# Fitting a helical minibinder to a bacterial antitoxin domain

A surface that mixes hydrocarbon with charge poses two chemical problems at once. A binder has to shield the nonpolar side chains from water while providing partners for the polar groups it covers. The site considered here, made of helices and loops, is such a surface. It lies on a bacterial protein containing an antitoxin Xre/MbcA/ParS-like toxin-binding domain.

Target sequence: MSKINRCGWSKHYARITARAEEVFEDEQVAKNWLKRPNQALGGETPLGLLDTETGAEQVNQVLTRIEYGVYS

Starting binder, 85 residues: MSATERKIPNNLLNLIIIQNAMDLLRDLLKEAAEAGDESEKAKKRMKRMKRYLRKLERKQEREKKNLKRLLKELEEEEEGEGEDQ

Here is the predicted structure of the unmutated complex.
């Protein structure tokens, strides 16, 4: 278990994981998405960004675009 | 910057995000096929992933059509300005 930011990281991880599972409709797909480098995140993994509020929000925005952004 | 020009970067970002998700699903489907798991659970999961991939493909097509429209609008705006000679 990482101890980089104990207070915020666990909440961000739990919320973002639940969000990804909801968006992809599959736990395994969501887990794989979270650990892969992502071009929209500058090559970072979604997991690697969850230790900051700003990073967690970036990840959430990408998930929202997967879910809703294509209906513009 | 015109309204059309402001929409193009957002449209491109959506296409990048959708392509990343599609690539993941294709990789996972390939892995599942190579694993050869014939259980009902594995078959249902592959079917669900294929359905989601088709959903993303439709989203990608809509974004591509929207991008073509925006680029055509931008081209017409630039041609109108450049043809006053």
């Amino acid at each position: 278990m990482s101890k980089i930011n104990r207070c915020g990281w666990s909440k961000h991880y739990a919320r973002i994981t639940a969000r990804a599972e909801e968006v992809f409709e599959d736990e395994q797909v969501a887990k794989n998405w979270l650990k892969r480098p992502n071009q929209a995140l500058g090559g970072e993994t979604p997991l690697g960004l969850l230790d900051t509020e700003t990073g967690a929000e970036q990840v959430n925005q990408v998930l929202t675009r997967i879910e809703y952004g294509v209906y513009s | 910057m015109s309204a059309t020009e402001r929409k193009i970067p957002n449209n491109l970002l959506n296409l990048i995000i959708i392509q990343n998700a599609m690539d993941l699903l294709r990789d996972l489907l390939k892995e599942a096929a190579e694993a050869g798991d014939e259980s009902e659970k594995a078959k249902k999961r592959m079917k669900r992933m294929k359905r989601y991939l088709r959903k993303l493909e439709r989203k990608q097509e809509r974004e591509k059509k929207n991008l073509k429209r925006l680029l055509k609008e931008l081209e017409e705006e630039e041609e109108g300005e450049g043809e006053d000679q």

All structures here are computed, as is every judgment that a change strengthens, weakens or preserves binding; nothing is measured. The binder meets the target with two helices. Each variant is made from, and compared with, the best design so far, called the template.

## R45H+Y52E

Both changes are in binder helix 2. Arg45 forms a salt bridge with target Asp26 and a hydrogen bond with target Gln28. Tyr52 rests against the target's Val23, Phe24 and Glu25 and hydrogen-bonds to the Val23 backbone.

The variant is predicted to bind far less avidly than the template, and it has no reliable docked structure. Replacing an aromatic ring with a carboxylate beside target Glu25 is a plausible cause, although the two changes are not separated.

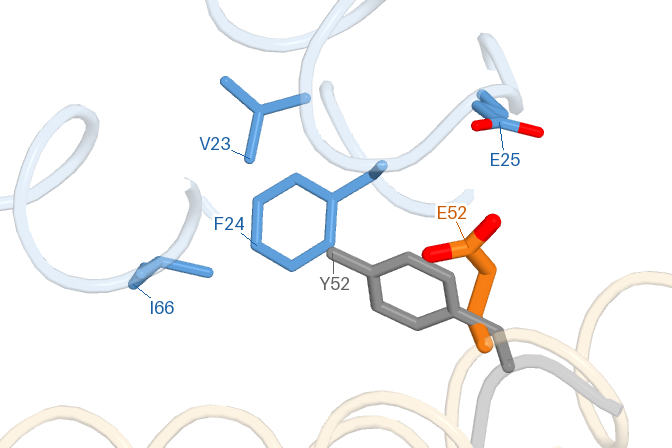
Y52E beside target Val23, Phe24, Glu25 and Ile66, with the old side chain gray, the new one orange and target residues blue. The close-ups each come from a single predicted structure, whose polar contacts are dashed; a bond that most other predictions lack is treated as absent in the text.

## R48Y+R62W

On helix 2, binder Arg48 pairs with target Asp26, while binder Arg62 only grazes target Val70.

Predicted engagement of the target wanes. Tyr48 touches and hydrogen-bonds to target Glu25, which binder Tyr52 no longer lies against, and Trp62 just brushes target Ser72. The new contacts may not repay the lost salt bridge.

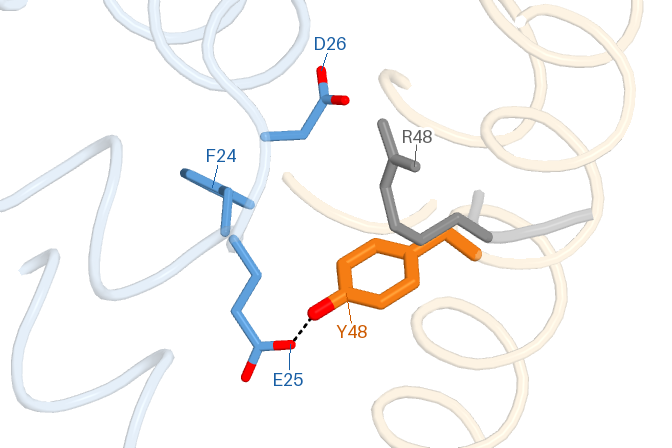
R48Y with target Phe24, Glu25 and Asp26.

## N10Y+N14Y

Binder Asn10 and Asn14, a turn apart on helix 1, both hydrogen-bond to target Arg65.

In the model, this variant engages the target far less strongly than the template does, and its placement is uncertain. Two large rings probably cannot reproduce the geometry of two short amides around the arginine.

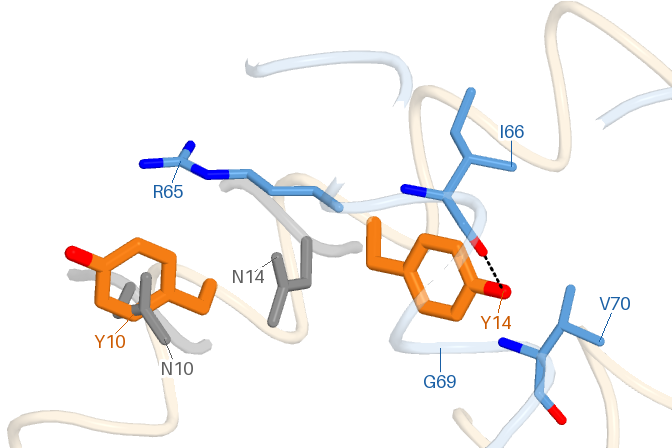
N10Y+N14Y near target Arg65, Ile66, Gly69 and Val70.

## L28Y+R45N

Binder Leu28, on helix 1, lies against target Val29 and Asn32. Arg45 reaches from helix 2 to target Asp26 and Gln28.

The variant is expected to bind far less avidly, with no dependable binding geometry. Tyrosine may be too bulky, or asparagine too short to reach the aspartate; either could be responsible.

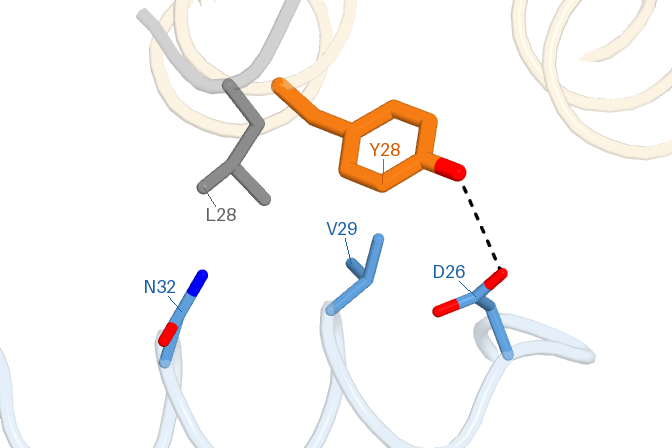
L28Y with target Asp26, Val29 and Asn32.

## N14Q

This change lengthens binder Asn14, a hydrogen-bonding partner of target Arg65, by one methylene.

Computed engagement falls steeply, and no trustworthy complex emerges. Because the amide is retained, the result suggests that side-chain length matters here.

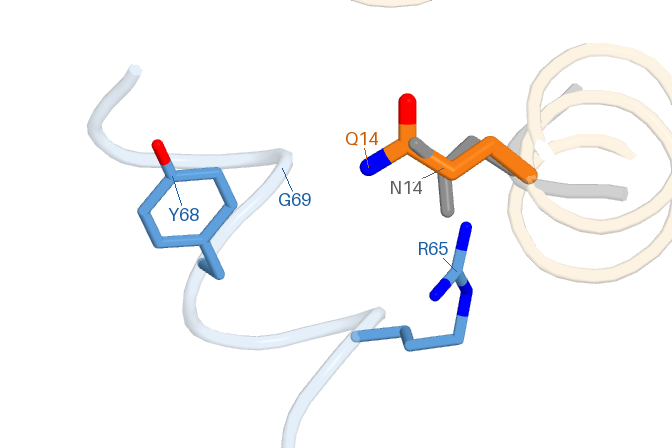
N14Q near target Arg65, Tyr68 and Gly69.

## N14T+K59M

Binder Asn14 bonds to target Arg65. Lys59, on helix 2, hydrogen-bonds to the backbone of target Glu67 and leans on target Val70.

The variant is predicted to engage far less strongly than the template, without a well-defined position on the target. Threonine lacks the amide and methionine lacks the ammonium donor, so two hydrogen bonds may be lost together.

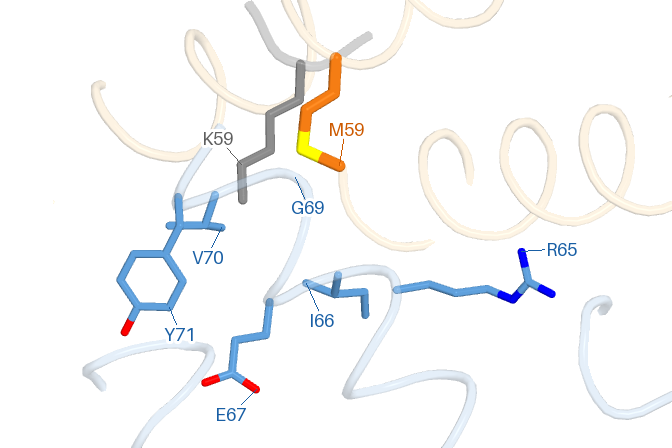
K59M among target Ile66, Glu67, Gly69 and Val70.

## L24E+E63D

Binder Leu24, on helix 1, nestles against the target's Asn32, Trp33 and Arg36. Glu63, on helix 2, touches target Val70.

Predicted binding is far less avid, and the docking is unreliable. Although an arginine is nearby, stripping water from a carboxylate next to a tryptophan is probably costly. The effect of shortening Glu63 cannot be read separately.

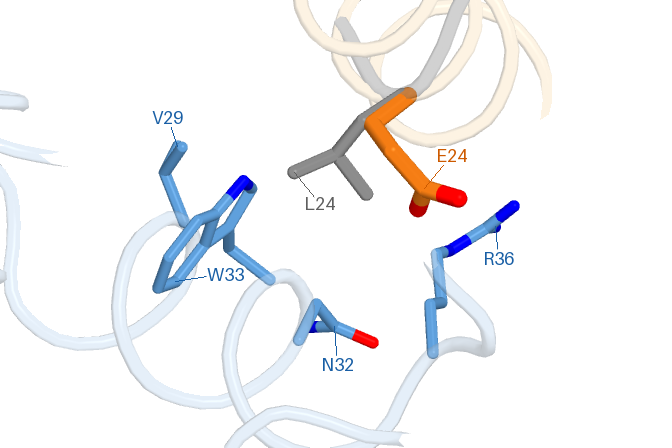
L24E, laid onto the earlier design's pose, with target Val29, Asn32, Trp33 and Arg36.

## A21E

The methyl group of binder Ala21, on helix 1, meets target Phe24.

Engagement is computed to drop sharply, with no convincing bound arrangement. The likely explanation is that a snug nonpolar spot suits neither the size nor the charge of glutamate.

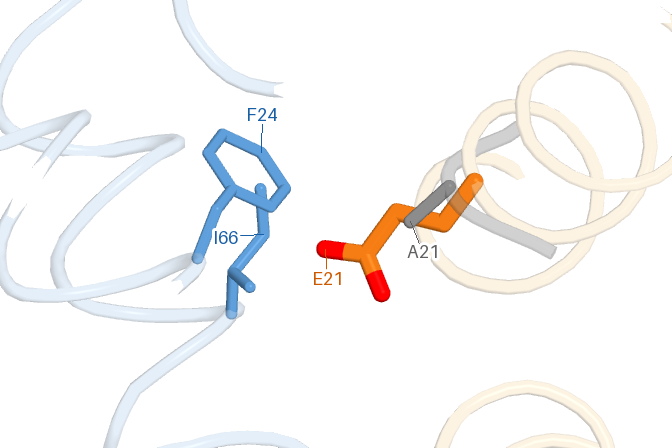
A21E beside target Phe24 and Ile66.

## I18V+Y52D

Binder Ile18, on helix 1, makes no lasting target contact. Tyr52 covers the target's Val23, Phe24 and Glu25.

The modelled variant engages far less strongly than the template and cannot be placed with assurance. Both variants with an acid at binder position 52 fare badly, which points toward the lost ring. Each carries a second change, however, and Val18 could disturb the binder's own packing.

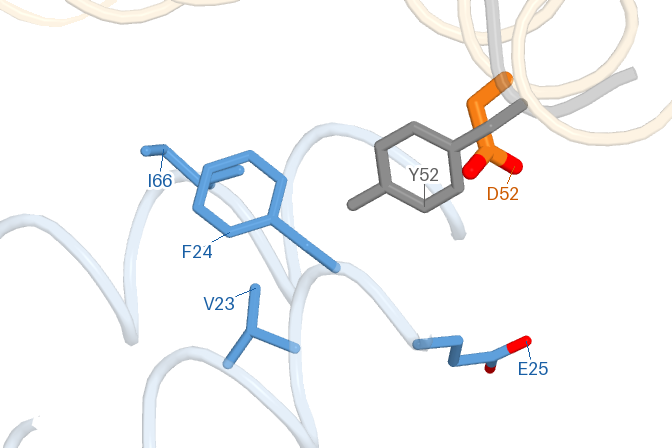
Y52D with target Val23, Phe24, Glu25 and Ile66.

## N14Q+R62M

Binder Asn14, the partner of target Arg65, again becomes glutamine. Binder Arg62, which skims target Val70, becomes methionine.

The variant is expected to bind less avidly than the template. Gln14 hydrogen-bonds to both the side chain and backbone of target Arg65 and touches target Gly69 and Val70, while Met62 rests on target Tyr71. The setback is smaller than with N14Q alone, so the methionine's nonpolar contact may partly compensate.

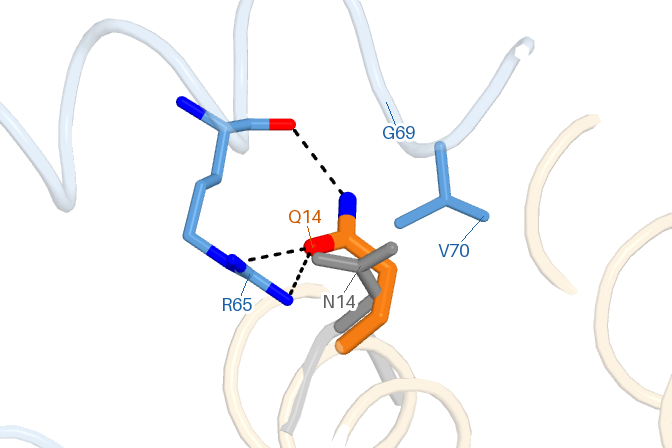
N14Q with target Arg65, Gly69 and Val70.

## R45K+E63K

Binder Arg45 contacts target Asp26 and Gln28, and binder Glu63 lies against target Val70.

Predicted engagement weakens greatly. Lys45 keeps a hydrogen bond to target Gln28 but loses the Asp26 salt bridge, and Lys63 shifts to target Gly69, bonding to its backbone. Keeping a positive charge at position 45 thus does not guarantee the Asp26 contact, though the charge reversal at 63 may also contribute to the decline.

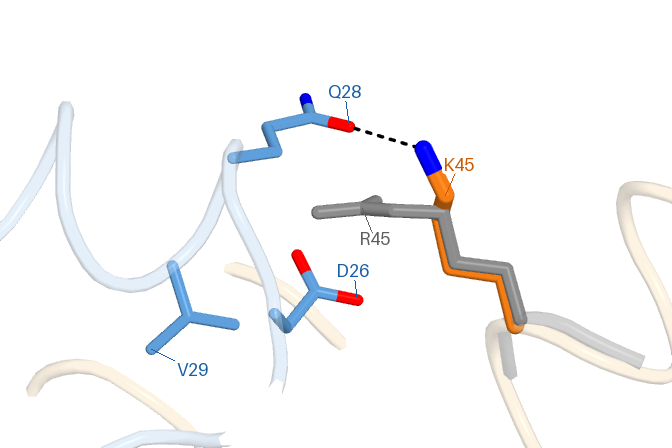
R45K near target Asp26, Gln28 and Val29.

## N14E

An acid replaces the binder amide that hydrogen-bonds to target Arg65.

This variant is computed to engage far less strongly than the template. Yet Glu14 forms a salt bridge with that arginine, and binder Ile16 gains contact with target Ala40. The contacts do not explain the loss. Glutamate shares the extra length of glutamine, which may matter more than the matched charge.

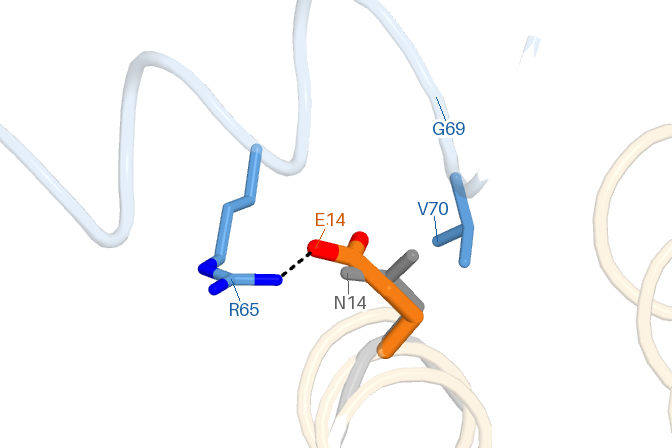
N14E with target Arg65, Gly69 and Val70.

## R45L+K59I

Binder Arg45 bonds to target Asp26 and Gln28, and binder Lys59 to the backbone of target Glu67.

The variant is predicted to bind far less avidly, and its docked position is doubtful. Neither new side chain can donate a hydrogen bond, so polar groups in two parts of the site are presumably left without partners.

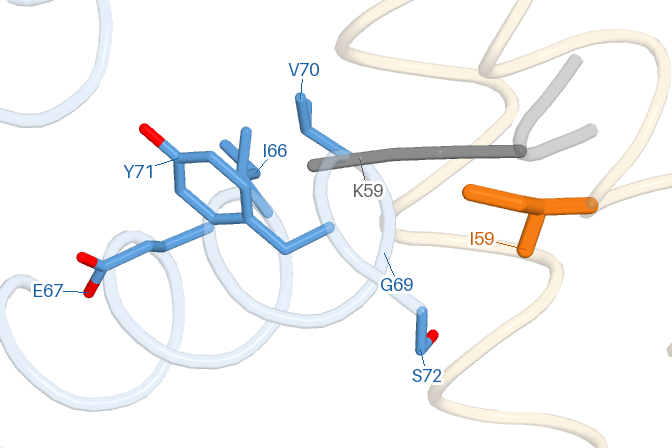
K59I near target Ile66, Glu67, Val70 and Tyr71.

## A21M+L24M

Binder Ala21 touches target Phe24, and binder Leu24 sits against the target's Asn32, Trp33 and Arg36.

Modelled engagement wanes markedly. Met24 keeps the leucine's neighbors, Met21 additionally reaches target Ile66, and a few nonpolar contacts appear elsewhere. However, binder Tyr52 loses its bond to the target Val23 backbone, and both it and binder Lys55 lose target Glu25. Added bulk on helix 1 may be displacing helix 2.

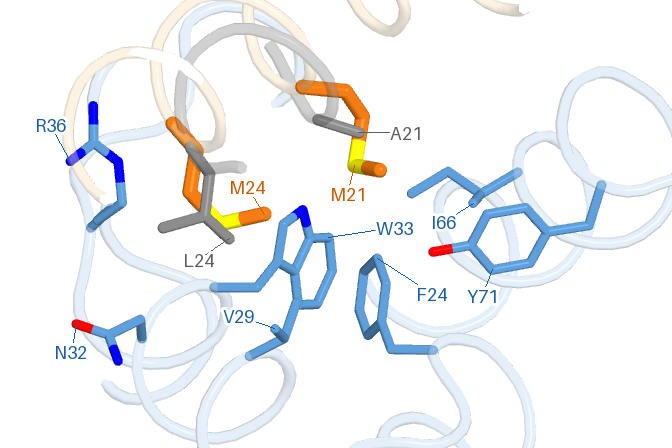
A21M+L24M among target Phe24, Asn32, Trp33, Arg36 and Ile66.

## L28S+R62T

Binder Leu28 contacts target Val29 and Asn32, while binder Arg62 only brushes target Val70.

The variant is predicted to engage about as strongly as the template, which is retained. Ser28 scarcely reaches target Val29, and Thr62 has no persistent contact. Helix 1 gains contacts with target Ala40 and Ile66, while helix 2 gives up some with target Glu25 and Gln28. These shifts may offset one another, and neither original side chain appears essential.

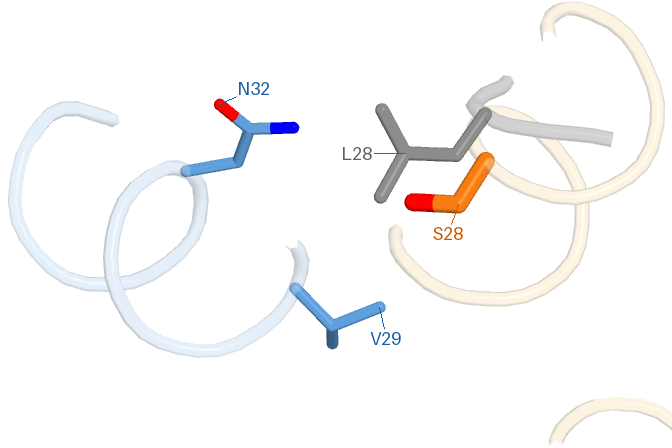
L28S with target Val29 and Asn32.

## R26I+R45H

Binder Arg26, on helix 1, has no stable contact with the target. Binder Arg45 pairs with target Asp26 and bonds to target Gln28.

The variant is expected to bind more avidly than the template, and it becomes the new template with both changes. His45 hydrogen-bonds to target Asp26 and Gln28 and still rests against the latter. Ile26 stays off the interface, and binder Ile16 loses target Gln39.

Histidine may serve as a compact donor, or isoleucine may help within the binder; neither can be credited alone. The result does suggest that Y52E was the main liability in R45H+Y52E.

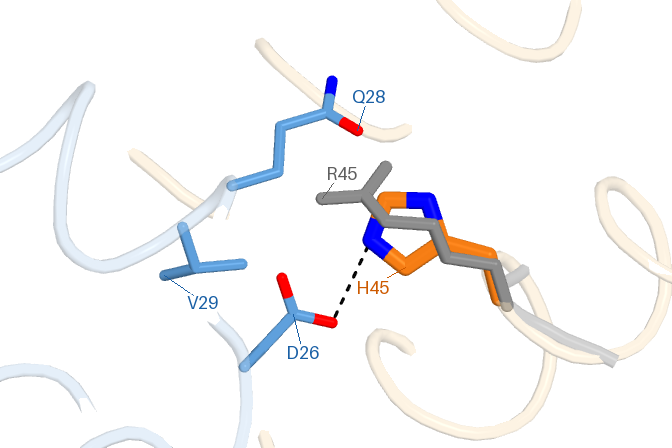
R45H with target Asp26, Gln28 and Val29.

## L12K

Binder Leu12, on helix 1, has no sustained target contact.

Predicted engagement intensifies relative to the R26I+R45H template, and the change is carried forward. Lys12 also stays clear of the target, and binder His45 loses its hydrogen bond to target Gln28, so the contacts do not account for the gain. If this position faces water, lysine may simply suit it better.

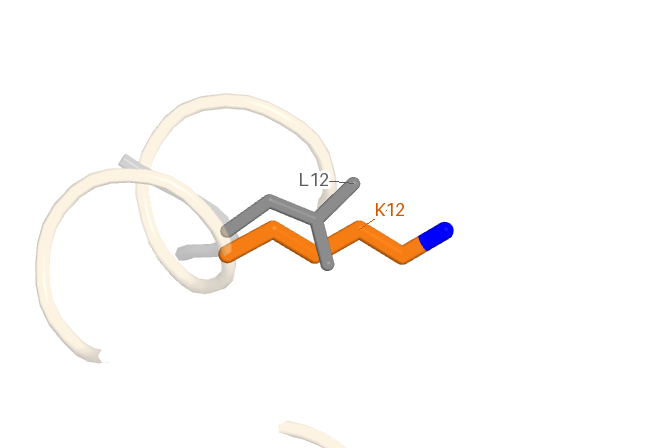
L12K, with no target residue close enough to be drawn.

## The resulting design

The best design overall is L12K+R26I+R45H. It is predicted to bind far better than the starting binder, and its interface is modelled with confidence.

Its sequence: MSATERKIPNNKLNLIIIQNAMDLLIDLLKEAAEAGDESEKAKKHMKRMKRYLRKLERKQEREKKNLKRLLKELEEEEEGEGEDQ

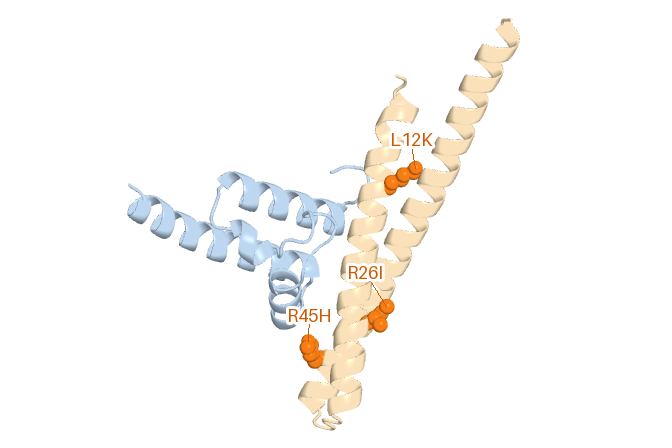
The whole final complex, with the target pale blue, the binder pale orange and the side chains that differ from the start as orange spheres.

## What this target wants from a binder

On helix 1, the predictions favor short amides at binder positions 10 and 14 to meet target Arg65, with asparagine preferred to every replacement tried at 14. They favor a small nonpolar Ala21 against target Phe24, and Leu24 against target Trp33. Binder Ile17, contacting target Ala40, Val62, Arg65 and Ile66, also carries the interface, as do Asn20 with target Asn38 and Asp27 with target Arg36. These three are never varied.

On helix 2, the predictions favor the Tyr52 ring over target Val23 to Glu25, with donors around it: His45 and Arg48 for target Asp26, Lys55 for target Glu25, and Lys59 for the target Glu67 backbone. Much of this evidence comes from paired changes, so individual roles remain inferences.

They disfavor acids at binder positions 14, 21, 24 and 52, extra bulk near target Phe24, and hydrocarbon in place of the donors at 45 and 59. Binder positions 28 and 62 appear to tolerate small polar residues. Positions off the interface deserve attention too, since predicted binding can improve without a new target contact.